The target is a YopX protein domain-containing protein from Paenibacillaceae.

Target sequence: MREIKFRGKRVDNGEWVYGNLIGTDAIVGEIVDFTDEYFNTEFWYRVDPKTVGQYTGLKDRNSMEIYEGDIVHIIDNGFADKNDIQDFEEWLKDEDVISHEIDDEGWITYKYSRTKDVVVMDRFPVYWLKDETFGYEGEDLIYPSDCEVIGNIHEDTGQEEEE

Starting minibinder sequence: NPNDSNQVPPEAMLIGLRQRLALLEELLAELLAQREAAAGVDQDIREARQEIAKTLAYIARALWMIAKKRARENGEEPPPQ

Predicted starting complex, target first:
């Protein structure tokens, strides 16, 4: 069962905190104990609601937890016929090939770096389930093990909203 | 008050607990739907295995028919079926 947890940026110091959401603007740690009057928790912090994101339940290729709002680099899969390739070494460079295998018939299966990074928009696989609810002719699946978290949309924008 | 204390009032905690419950109920519904899909996949696997077995039986019969035809052309006894 996937872990249900959230992150948010603390309003007092800008640090990320991870835990359970209360309302829209607070994150609380685990309940340690309680009395008749209150719950005692590991922590209880106010966060910027614009930075709140849920854990997707998925980890990237480096075992980093993927949260909504993360920016991921995608390693994708390719398929090619070696007989169509005039200069194999140059083709490897041009396609940004990371690894490949060639079968006895000259078919190449390979992994390559996509040029566009992707923003994670949902706690579920963002791009691998397009049309899969209907889908025998579904889109190529993007697996979490083929992603690398490189940042998030809440870091270092440098711009404040004008009100 | 958040930041000032780790002692969460029951009213605030109830808000968070209800949010968590709703997410857990969503997860349970998703898992039940996946289990039904897995059960549907299990039936498809069973049907595919039945068709494979039937196809293999026809292949064996076809091979026997070929061998029988070759034996007859050579004036030999056909192989057992």
């Amino acid at each position: 069962m996937r872990e249900i947890k959230f992150r948010g940026k603390r309003v007092d110091n800008g640090e990320w905190v991870y835990g359970n959401l209360i309302g829209t603007d607070a994150i609380v740690g685990e309940i340690v104990d309680f009395t008749d009057e209150y719950f005692n928790t590991e922590f209880w912090y106010r966060v910027d609601p614009k930075t709140v994101g849920q854990y997707t339940g998925l980890k990237d290729r480096n075992s980093m937890e993927i949260y909504e709002g993360d920016i991921v680099h995608i390693i994708d899969n390719g398929f090619a016929d070696k007989n169509d390739i005039q200069d194999f070494e140059e083709w490897l460079k041009d396609e940004d090939v990371i690894s490949h295998e060639i079968d006895d018939e000259g078919w190449i299966t390979y992994k390559y770096s996509r040029t566009k990074d992707v923003v994670v928009m949902d706690r579920f696989p963002v791009y691998w389930l397009k049309d899969e609810t209907f889908g025998y002719e579904g889109e190529d699946l993007i697996y979490p093990s083929d992603c690398e978290v490189i940042g998030n949309i809440h870091e270092d924008t440098g711009q404040e909203e004008e009100e | 008050n958040p930041n000032d204390s780790n002692q969460v009032p029951p009213e605030a905690m109830l808000i968070g607990l209800r949010q968590r419950l709703a997410l857990l109920e969503e997860l349970l519904a998703e898992l039940l739907a996946q289990r039904e899909a897995a059960a549907g996949v299990d039936q498809d696997i069973r049907e595919a295995r039945q068709e494979i077995a039937k196809t293999l039986a026809y292949i064996a019969r076809a091979l026997w028919m070929i061998a029988k035809k070759r034996a007859r052309e050579n004036g030999e006894e056909p192989p057992p079926q």

All structures and binding effects here are predicted rather than measured, and may be mistaken.

## Mutant 1: E30D

Q: What happens when E30D shortens an acidic side chain in the binder's first helix?

A: The replacement is predicted to be neutral. Glutamate forms a salt bridge with target R2, whereas aspartate rests against target P125, suggesting that the bridge is dispensable. The starting design remains the current lead.

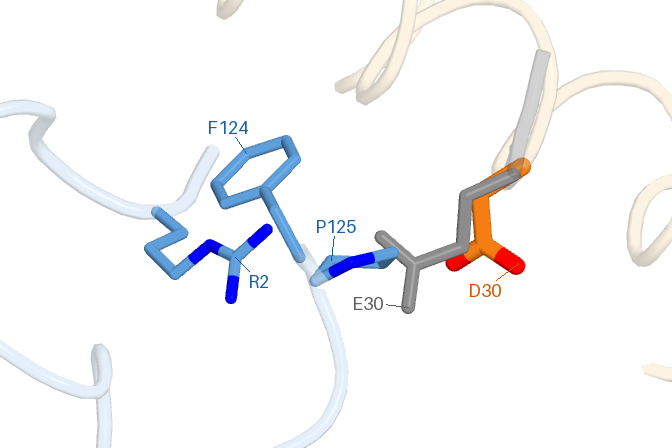
E30D beside target R2, F124 and P125, with the old side chain gray, the new one orange and target residues blue. Here and below, any dashes link polar atoms that lie close in one sampled model; the text goes by what most predictions agree on, which may be fewer bonds.

## Mutant 2: Q7K, A60E, R61Q

Q: How does Q7K in the binder's opening loop fare alongside A60E and R61Q in its second helix?

A: The modelled interface improves, and this mutant becomes the current lead. K7 still lies against target Y38 but loses glutamine's hydrogen bond, while position 60 has no lasting contact either way. Q61 newly meets target F34 and F39, and binder M65 reaches target D36. Glutamine may suit that aromatic patch better than arginine, though no replacement can be credited alone.

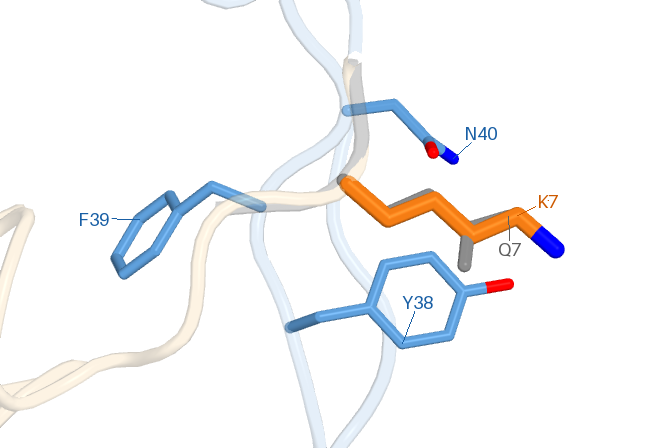
Q7K beside target Y38, F39 and N40.

## Mutant 3: R20A, L23R, Y58S

Q: What follows from R20A and L23R in the first helix, with Y58S in the second?

A: The mutant ranks far worse and is discarded. In the current lead, R20 hydrogen-bonds to target N20 and the backbone of target I4, L23 sits against target I4 and F6, and Y58 covers target I31 and F34. The mutant cannot be placed reliably on the target, so its contacts are unknown. Lost hydrogen bonds, a charge in a nonpolar patch and a missing ring could each contribute.

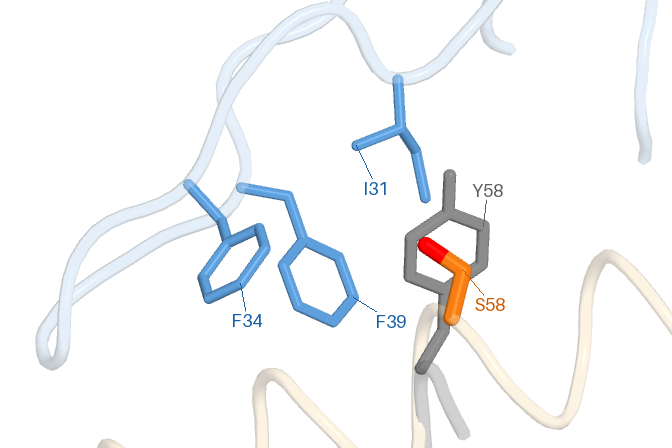
Y58S with target I31, F34 and F39.

## Mutant 4: P10V, Y58D, W64N

Q: What about P10V at the start of the first helix, with Y58D and W64N in the second?

A: The modelled interface deteriorates, so the current lead stays. V10 gains packing on target E37 and F39 and a backbone hydrogen bond to the former. However, D58 keeps target I31 without F34, and N64 lets go of target D36. Binder K68 also loses its salt bridge to target D36, while binder N6 and I15 leave target F43 and I22, respectively. Removing the aromatic rings plausibly costs more than valine adds, but the effects are not separated.

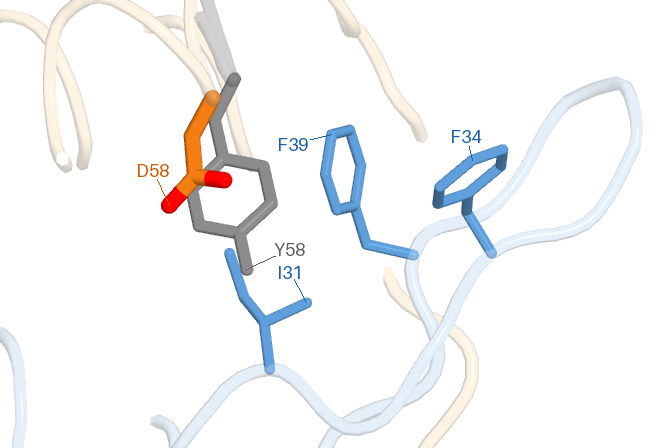
Y58D with target I31, F34 and F39.

## Mutant 5: E36A

Q: Does removing a charge from the first helix with E36A matter?

A: It ranks about the same and is not kept. Neither side chain holds a contact with the target, which may explain the indifference.

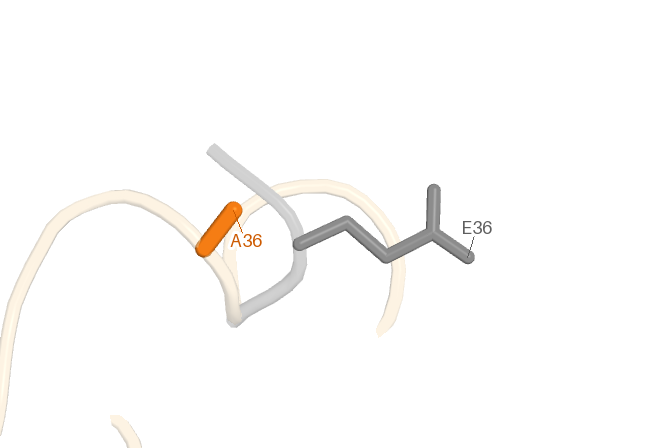
E36A, with no target residue near enough to draw.

## Mutant 6: K7H, A12L, R46K

Q: What do K7H in the opening loop, A12L in the first helix and R46K in the second do together?

A: They come out level in the prediction, and the current lead stands. H7 touches target N40 as well as Y38, L12 settles on target W44, and position 46 stays out of the interface. Binder N6 loses packing on target T41, and binder I15 on target I22, perhaps offsetting the gains.

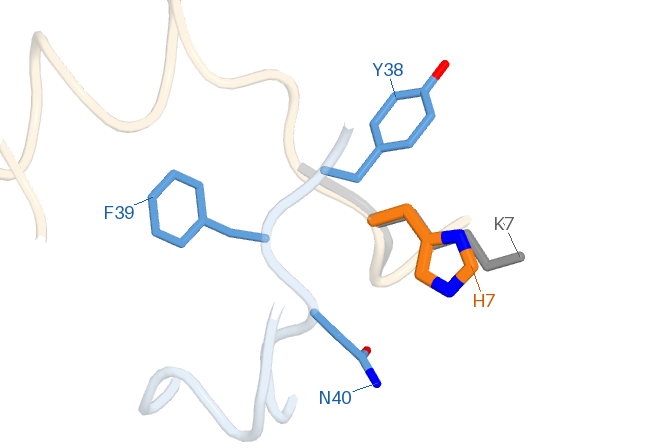
K7H near target Y38, F39 and N40.

## Mutant 7: Q19H

Q: Suppose Q19H puts a ring into the first helix?

A: The predicted effect is neutral, and glutamine stays. Histidine trades packing and a backbone hydrogen bond at target G23 for contact with target F6, while binder I15 leaves target I22. The exchange appears roughly even.

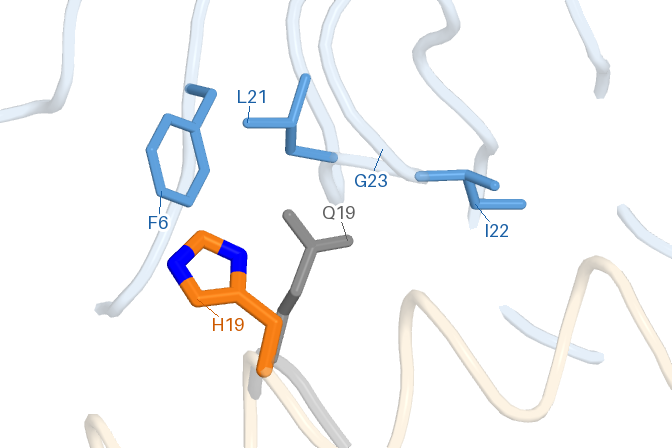
Q19H among target F6, L21, I22 and G23.

## Mutant 8: N1W

Q: What does a bulky first residue, N1W, do for the binder?

A: It leaves the ranking much as it was and is not adopted. Asparagine only grazes target W44, whereas tryptophan lies against target A26 and W44. Binder P2 meanwhile loses target W44, Y45 and R46, so the neighbours may be competing for one surface.

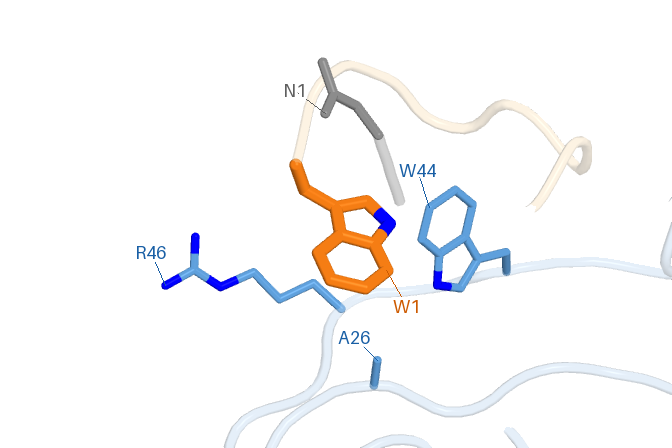
N1W beside target A26, W44 and R46.

## Mutant 9: A38G

Q: How does A38G, in the loop between the binder's helices, compare?

A: It comes out far ahead in the prediction and becomes the current lead. Neither residue has a lasting target contact, so the contacts do not explain the result. Glycine allows backbone angles that are unfavorable for alanine, and might ease the turn between the helices.

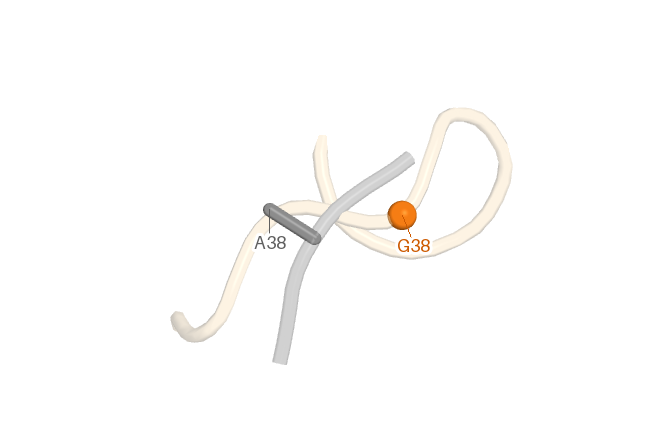
A38G, with no target residue within drawing range.

## Mutant 10: K7I

Q: What if K7I makes the opening loop more hydrophobic?

A: The mutant ranks alongside the current lead, which keeps lysine. Both side chains lean on target Y38, suggesting that the charge is unnecessary. Binder M65 gains target F34, while binder M65 and K68 lose packing on target D36.

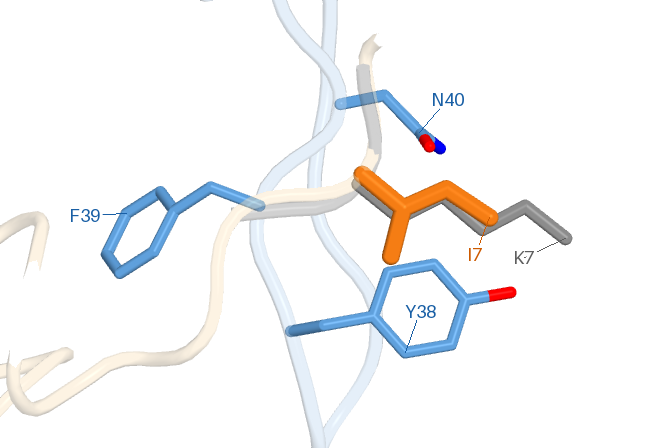
K7I beside target Y38, F39 and N40.

## Mutant 11: S5E, A12P, E47M

Q: Where do S5E in the opening loop, A12P in the first helix and E47M in the second leave the design?

A: The combination is predicted to be neutral and is set aside. Position 5 still only skims the target, and P12 gains packing on target W44. M47 stays against target M1 but lacks glutamate's hydrogen bond to its backbone. Binder N3 also loses its hold on target W44, Y45 and R46, with no evident net cost.

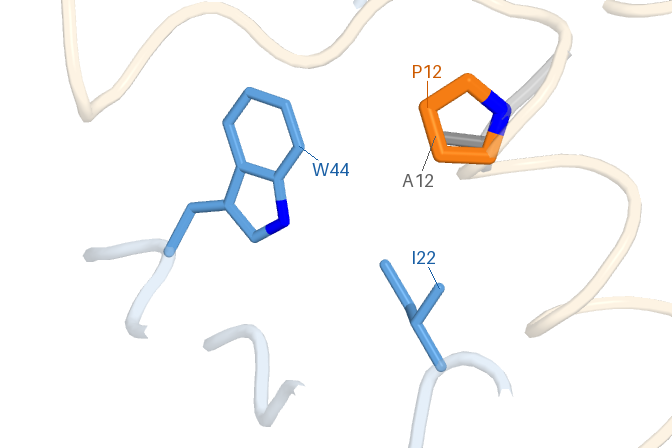
A12P near target I22 and W44.

## Mutant 12: Q19M

Q: How is the nonpolar replacement Q19M received in the first helix?

A: It ranks about the same, so Q19 remains. Methionine gives up the packing and hydrogen bond at target G23 and finds no stable substitute. As with histidine, the inference is that this bond adds little.

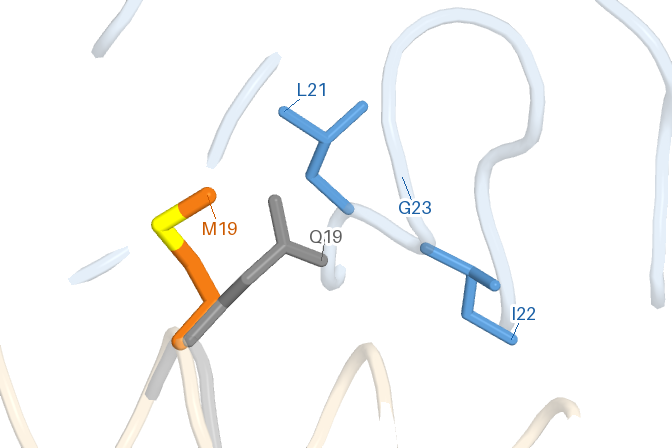
Q19M with target L21, I22 and G23.

## Mutant 13: L24Y, Q61E, K68E

Q: What comes of L24Y in the first helix plus Q61E and K68E in the second?

A: The mutant draws level in the prediction and is not retained. Y24 keeps target M1 and I4, and E61 keeps target F34 and F39. E68 turns the salt bridge with target D36 into a meeting of like charges. Binder M65 trades target E37 for F34, and binder E51 leaves target M1. The bridge may matter little, or its loss may be compensated.

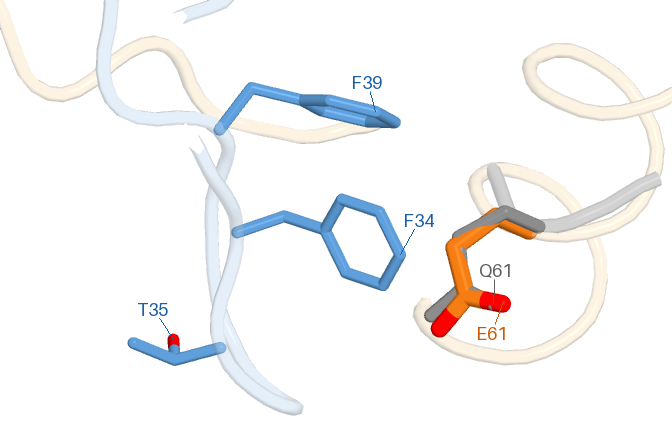
Q61E beside target F34, T35 and F39.

## Mutant 14: M13Q

Q: What happens when M13Q makes a first-helix side chain polar?

A: The replacement is predicted to be neutral, and methionine stays. Glutamine reaches the same target residues, I31 and F39, probably because it is similarly long and flexible.

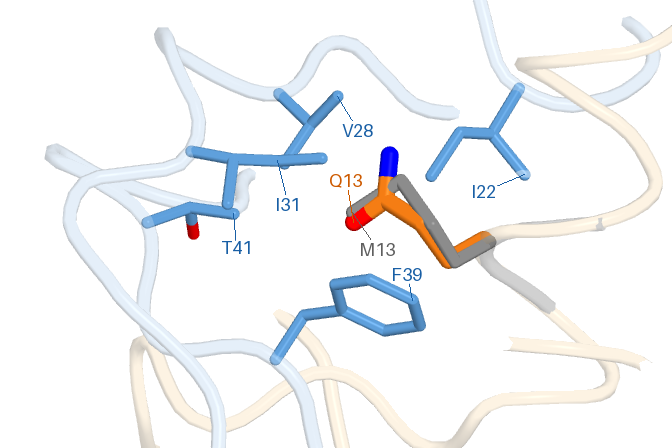
M13Q among target I22, V28, I31, F39 and T41.

## Mutant 15: V8N

Q: And when V8N brings an amide into the opening loop?

A: The ranking hardly moves, and valine is kept. The backbone pairing with target F39 survives. Valine's packing on target T41 and W44 gives way to hydrogen bonds with target T41 and the F39 backbone, which may compensate. Binder M13 gains target T41, while binder P2 loses target W44, Y45 and R46.

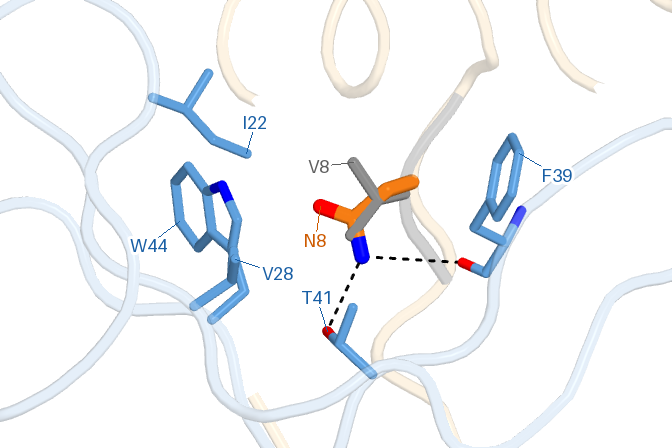
V8N among target I22, V28, F39, T41 and W44.

## Mutant 16: L27M, E30N, A48S

Q: How do L27M and E30N in the first helix fare with A48S in the second?

A: They come out even in the prediction, leaving the current lead in place. M27 covers target M1 and R2 as leucine does, N30 loses target P125, and S48 only brushes target M1, where alanine nestles. Those lost contacts seem minor.

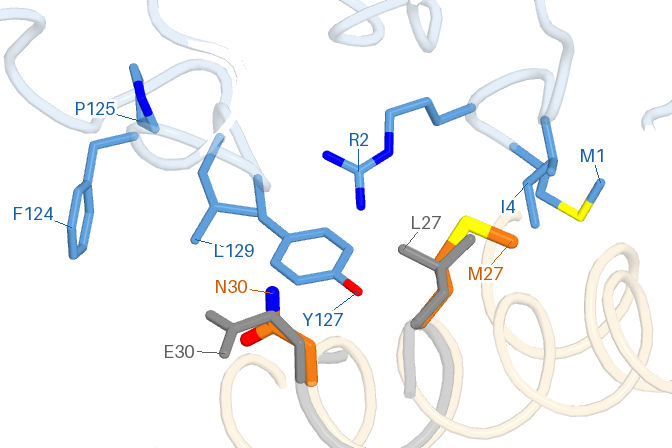
L27M and E30N near target M1, R2, I4, F124 and P125.

## Mutant 17: K7G, D44L, A48D

Q: What results from K7G in the opening loop with D44L and A48D in the second helix?

A: The mutant ranks about the same and is not taken forward. Glycine loses most of the contact with target Y38. L44 still touches target M1 but without the hydrogen bond, and D48 no longer holds that residue. Binder N3 again releases target W44, Y45 and R46. The remaining interface apparently absorbs these losses.

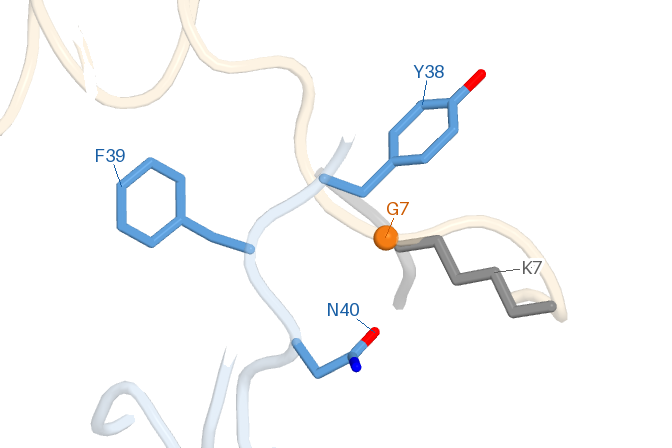
K7G beside target Y38, F39 and N40.

## What the predictions favor

The best design carries Q7K, A38G, A60E and R61Q. It ranks far better than the start, and its interface is predicted with confidence.

Final sequence: NPNDSNKVPPEAMLIGLRQRLALLEELLAELLAQREAGAGVDQDIREARQEIAKTLAYIEQALWMIAKKRARENGEEPPPQ

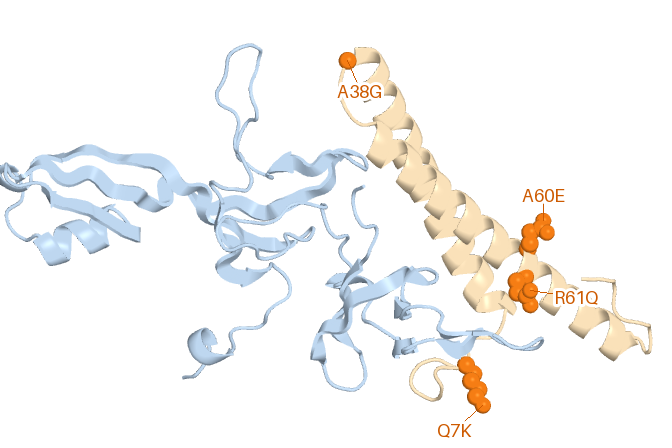
The final complex, with the target pale blue, the binder pale orange and the side chains that differ from the start as orange spheres.

The predictions favor an opening loop that pairs its backbone with target F39 and T41 through binder positions 8 and 6, and helices that cover the target's nonpolar patches. Binder L23 sits on target I4 and F6, R20 bonds to the backbone of target I4, Y58 covers target I31 and F34, and W64 rests on target D36. These side chains appear worth keeping, although they are replaced only in combinations.

At binder positions 13 and 61, enough length to reach target F39 seems to matter more than exact chemistry. Positions 7, 19 and 30 tolerate variety. Glycine at binder position 38, away from the interface, is the only replacement predicted to be beneficial on its own.

The predictions disfavor combinations that exchange binder Y58 for a small polar or acidic residue while disturbing R20 and L23, or P10 and W64. They favor keeping hydrophobic and aromatic cover over target I4, F6, I31 and F34.